# Side-chain swaps in a minibinder against peptide deformylase

The target is bacterial peptide deformylase: MAILPILQFPDPRLKEKSAPVTGVTAGVSAFIDDLLETMRAFPGCVGIAAPQIGNQSRIVAVDVSVHRRGGQEENHGLLVLVNPEILAMGGKQLVREGCMSVPDYTANVQRAQWVLVDALSREGKQVILEAIGFEAVAIQHEVDHLDGYLFLDRVSSIKTDLFRRKRYR

The starting binder: MAEEIKKLKPENSKELIEEFEGKVLEIHLPGGKIQYLDFKKGKRYSNKQKKKRPFEDEFLDALLKVIQKRLKNLEGLKVYVYDSDQ

Every structure and binding change here comes from computer modelling, not from measurement.

## P30A and R53Q

Do P30A and R53Q help the binder stick?

Prediction: No, modelled binding is worse, so the starting design remains the reference. Binder Pro30 rested against target Gln126 and Ile128; in a shifted pose, Ala30 pairs backbones with Ile128 and touches Leu129. Neutral Gln53 loses arginine's salt bridge to target Glu74. New salt bridges from binder Lys33 apparently fail to compensate.

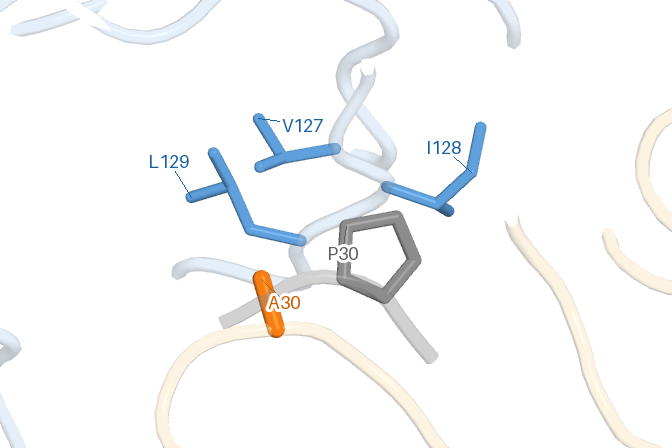
P30A by target Val127, Ile128 and Leu129, with the old binder overlaid on the new pose (old side chain gray, new orange, target blue). Here and below, any dashes link polar atoms that lie close in one sampled model; the text follows the consensus of the predictions, so the two can differ.

## G31T, F59H and L63W

Which way does binding move with G31T, F59H and L63W?

Prediction: Sharply downward, with no reliable pose. Binder Phe59 lay against target Trp114 and Glu130, a spot that may suit polar histidine less well. Binder Gly31 and Leu63 only grazed the target, and larger replacements could crowd it.

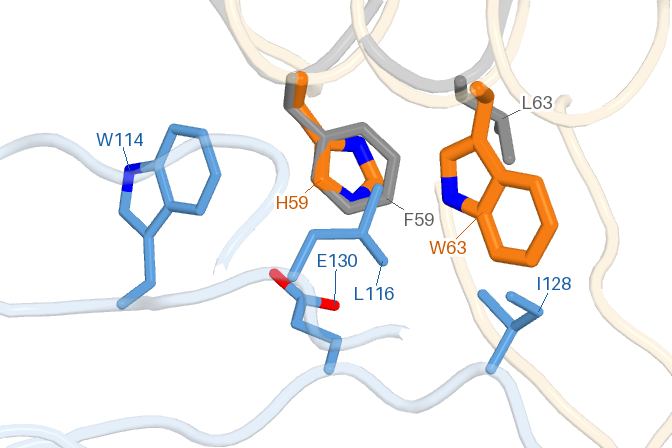
F59H and L63W near target Trp114, Leu116, Ile128 and Glu130.

## R53N and E56Y

How does the R53N, E56Y variant fare against the reference?

Prediction: Far worse, and the model cannot place it confidently. Asparagine cannot reproduce binder Arg53's salt bridge to target Glu74, while tyrosine puts a bulky ring where binder Glu56 hydrogen-bonded to target Trp114. Either could be responsible.

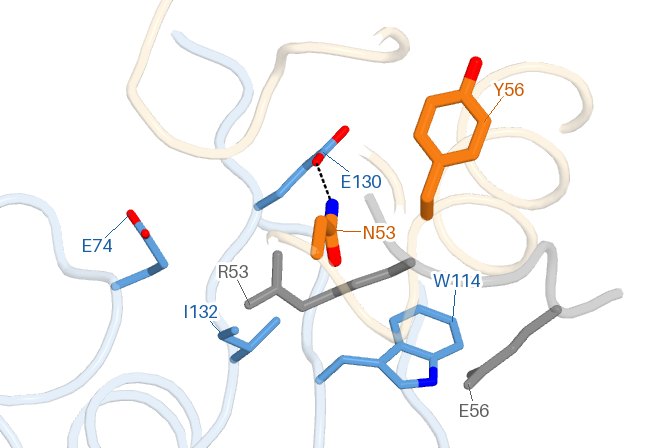
R53N and E56Y near target Glu74, Trp114, Glu130 and Ile132.

## K33H, Q49D and E56K

Where does the K33H, Q49D, E56K variant land?

Prediction: Above the reference, which it replaces. Binder Lys33 hardly reached the target, whereas His33 hydrogen-bonds to target His76 and sits against Leu129 and Glu130. Binder Gln35 also gains a hydrogen bond to Glu130, and binder Lys48 pairs backbones with target Asn75.

The other swaps look costly. Asp49 gives up glutamine's hydrogen bond to the target's Glu130 backbone and brings negative charge near Glu74, while Lys56 loses the hold on target Trp114. His33 is a plausible source of the gain, but is not tested alone.

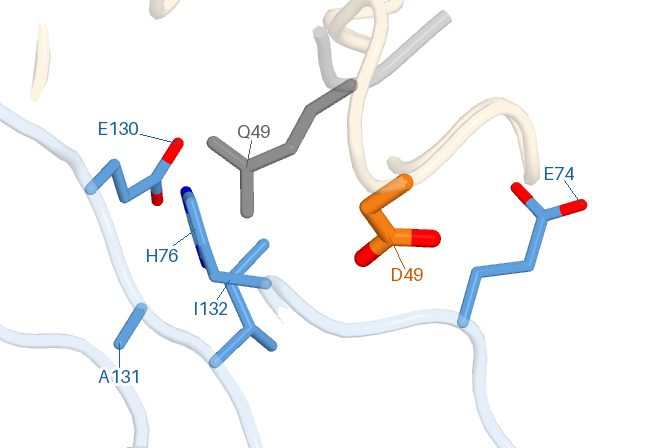
Q49D near target Glu74, His76, Glu130, Ala131 and Ile132.

## D49N and A62D

What do D49N and A62D do to binding?

Prediction: Computed binding strengthens, and this variant becomes the reference. Asn49 keeps aspartate's shape without its charge, trading likely repulsion from target Glu74 for a hydrogen bond to that residue's backbone. On the binder's second helix, Asp62 keeps alanine's contact with target Trp114 and also reaches Ala88. Both may contribute.

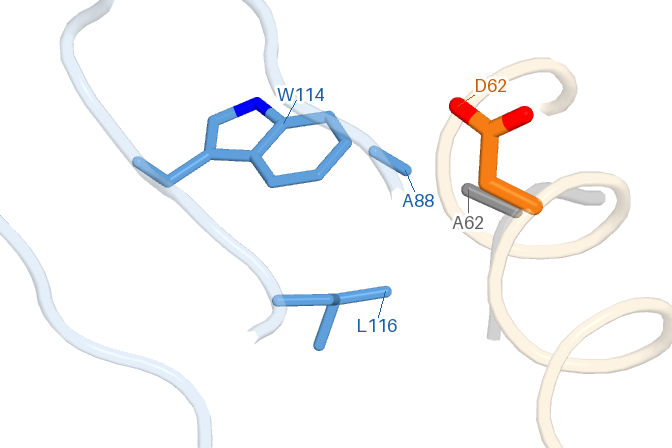
A62D beside target Ala88, Trp114 and Leu116.

## N49Q and R70W

Do N49Q and R70W improve the binder's grip?

Prediction: No, expected binding is much worse, and no dependable pose emerges. Binder Arg70 formed salt bridges with target Glu85 and Asp118, which uncharged tryptophan cannot do. Glutamine, though present in the starting design, may be too long to keep binder Asn49's bond to the target's Glu74 backbone.

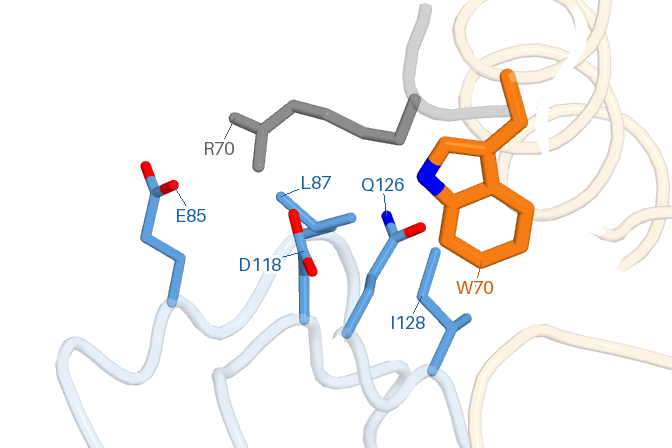
R70W overlaid on the reference pose, near target Glu85, Leu87, Asp118, Gln126 and Ile128.

## R44I and K50N

In which direction do R44I and K50N push binding?

Prediction: Steeply down, with the placement left uncertain. Isoleucine removes the charge behind binder Arg44's salt bridge to target Glu130. Binder Lys50 lay along target Glu74 and hydrogen-bonded to it through its own backbone; asparagine could keep that bond but offers less packing surface.

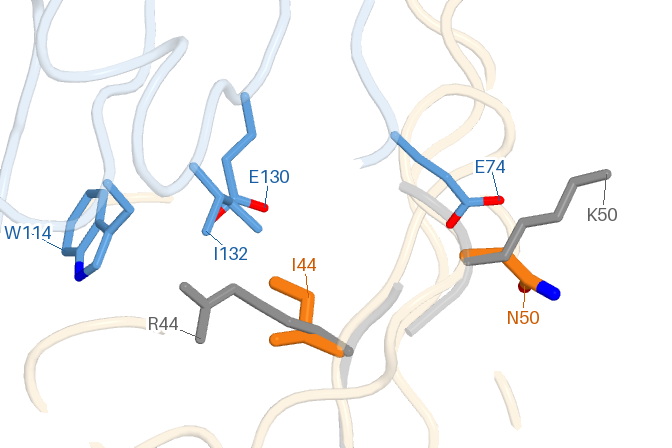
R44I and K50N overlaid on the reference pose, near target Glu74, Trp114, Glu130 and Ile132.

## K50R, F59V and L71F

How does the binder do with K50R, F59V and L71F?

Prediction: Much worse, and it docks differently. Arg50 keeps the positive charge but loses target Glu74. Binder Phe59 covered target Trp114, Leu116 and Glu130, whereas the smaller Val59 ends up at Gln126 and Ile128. Binder position 71 goes the other way, from Ile128 to Trp114, perhaps because the aromatic ring's new location favors another orientation.

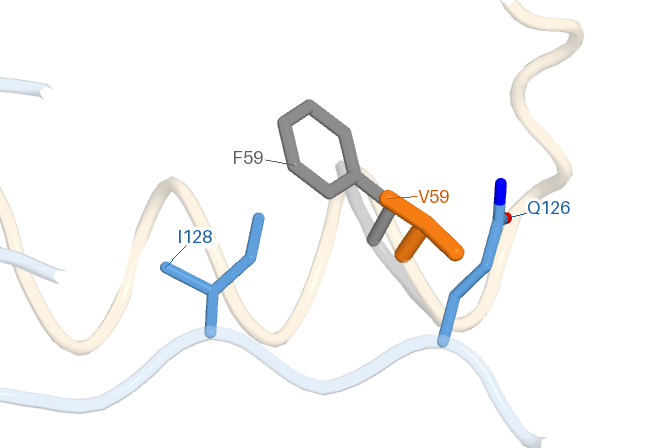
F59V by target Gln126 and Ile128, with the old binder overlaid on the new pose.

## L29T and R53K

Where do L29T and R53K leave the binder relative to the reference?

Prediction: Far below it, in another pose. Binder Leu29 made a hydrophobic contact with target Ile128; polar Thr29 instead hydrogen-bonds to the target's Leu87 backbone and touches Ala88. Binder Arg53 rested on target Ile132, while Lys53 pairs with Glu85 and Asp118. Fresh salt bridges do not guarantee a better interface.

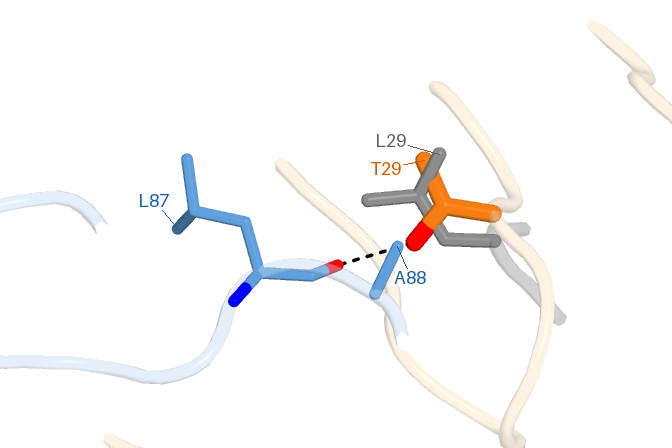
L29T by target Leu87 and Ala88, with the old binder overlaid on the new pose.

## H33K, N49Q and D62A

What effect do H33K, N49Q and D62A have?

Prediction: Modelled binding weakens greatly, with no trustworthy pose. These reversions remove binder His33, which bonded to target His76; Asn49, which bonded to Glu74; and Asp62, which reached Ala88. Only E56K now separates this variant from the start, suggesting that Lys56 is no help on its own.

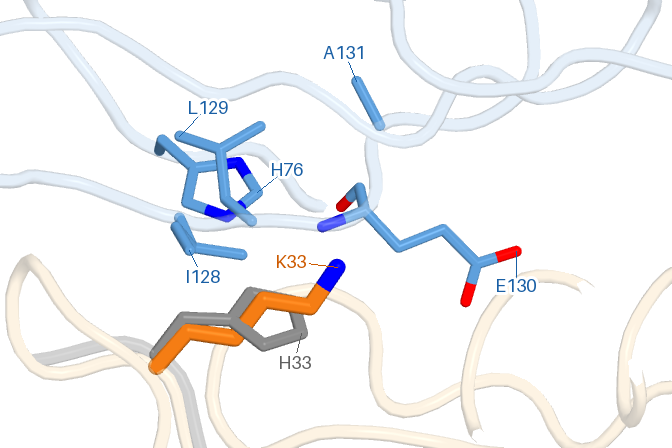
H33K overlaid on the reference pose, near target His76, Ile128, Leu129, Glu130 and Ala131.

## H33W and R70N

Does the binder hold on better with H33W and R70N?

Prediction: No, it scores far worse and finds no convincing pose. Tryptophan may be too large for binder His33's place among target His76, Leu129 and Glu130. Asparagine lacks both the reach and the charge that binder Arg70 brought to target Glu85 and Asp118.

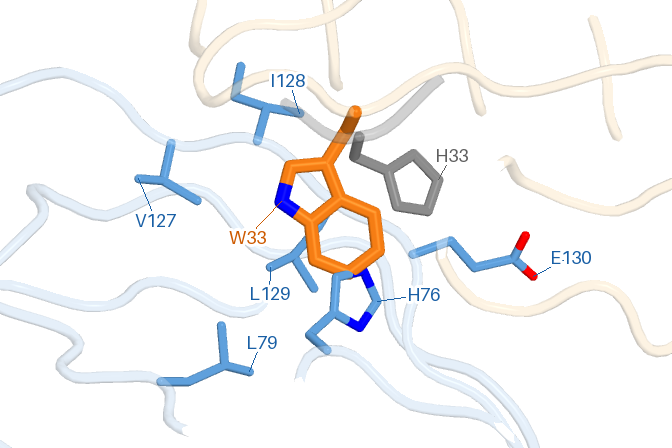
H33W overlaid on the reference pose, near target His76, Leu79, Val127, Ile128, Leu129 and Glu130.

## P30Y, L63V and R70K

Which way do P30Y, L63V and R70K take binding?

Prediction: A long way down, and the pose shifts. Tyr30 meets target Trp114, abandoning proline's backbone pairing with Ile128. Binder position 63 makes only glancing contact before and after. Lys70 leaves target Glu85 and Asp118 for Glu130 and Trp114, so positive charge alone does not hold the arrangement in this variant.

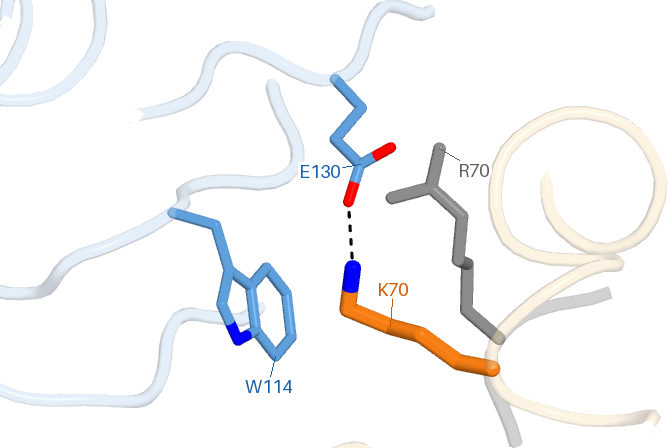
R70K by target Trp114 and Glu130, with the old binder overlaid on the new pose.

## L29T, K50L and R53Q

How does the L29T, K50L, R53Q variant compare?

Prediction: It fares far worse and binds in a different modelled orientation. Thr29 again leaves target Ile128 for Leu87 and Ala88. Leu50 loses lysine's contact with target Glu74, and Gln53 gives up Ile132 to merely brush Glu85. The repeated relocation hints that binder Leu29 helps set the pose, though it never changes alone.

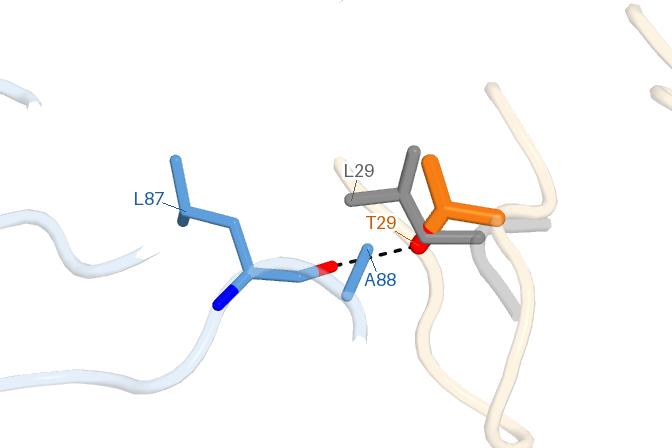
L29T next to target Leu87 and Ala88, with the old binder overlaid on the new pose.

## G31M and K50R

Where does the G31M, K50R variant rank?

Prediction: Far beneath the reference, without a credible pose. Binder Gly31 skimmed target Gln126 and Val127, and its loop may lack the room or flexibility for methionine. Arginine again replaces binder Lys50 at target Glu74. The contacts do not settle which matters more.

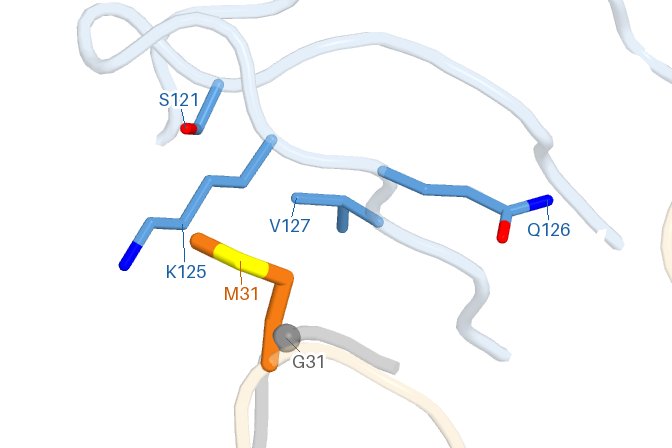
G31M overlaid on the reference pose, near target Ser121, Lys125, Gln126 and Val127.

## K48R and R70L

What follows from K48R and R70L?

Prediction: Computed binding becomes much weaker, and the binder repositions. Binder Lys48 paired backbones with target Asn75 and leaned on His76; Arg48 only grazes Glu85 and Ile86. Hydrophobic Leu70 cannot keep arginine's salt bridges and moves to target Trp114.

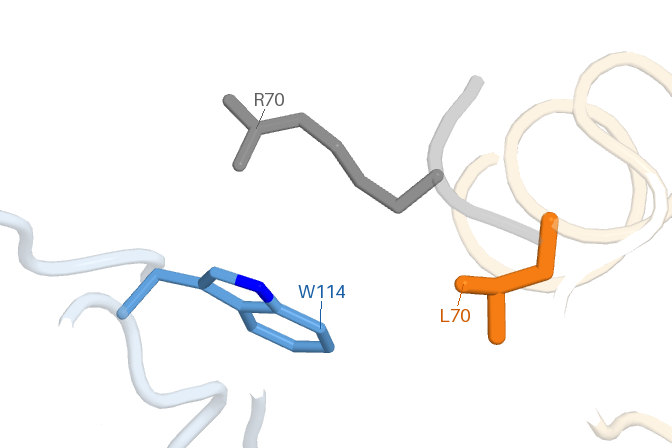
R70L by target Trp114, with the old binder overlaid on the new pose.

## What this target wants

The best design carries K33H, Q49N, E56K and A62D. Its predicted binding is far better than the start's, with a confidently modelled interface.

Its sequence: MAEEIKKLKPENSKELIEEFEGKVLEIHLPGGHIQYLDFKKGKRYSNKNKKKRPFKDEFLDDLLKVIQKRLKNLEGLKVYVYDSDQ

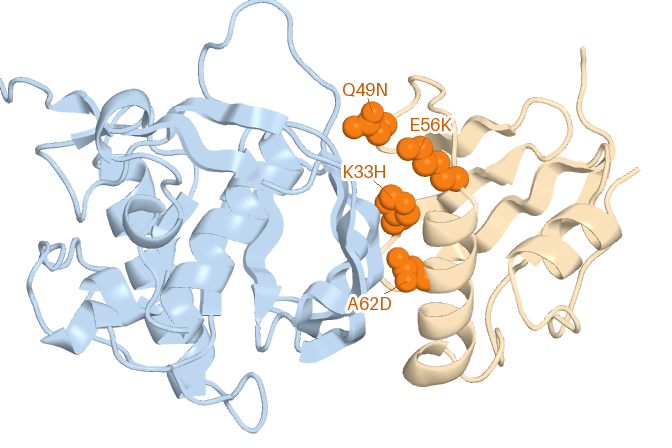
The final complex, with target in pale blue, binder in pale orange and changed side chains as orange spheres.

Swaps always came in groups, so preferences at single positions are inferences. Across the target's strands, the predictions favor hydrophobic binder residues: Leu29, Val66 and Leu71 on Ile128, and aromatic Phe59 on Trp114 and Leu116. Binder Pro30 pairs backbones with Ile128, and short Asp62 fits by Ala88 and Trp114.

For the target's acidic side chains, they favor binder Arg70 at Glu85 and Asp118, and Arg44 with Gln35 at Glu130. Along the target loop from Glu74 to His76, they favor hydrogen bonds from binder His33, neutral Asn49 and the backbones of Lys48 and Lys50.

The predictions argue against negative charge beside target Glu74, and against enlarging binder Gly31, putting tryptophan at 33, or replacing Leu29, Arg44, Lys50, Arg53, Phe59 or Arg70. Even variants that exchange lysine and arginine at the interface score far worse, so shape appears to matter alongside charge.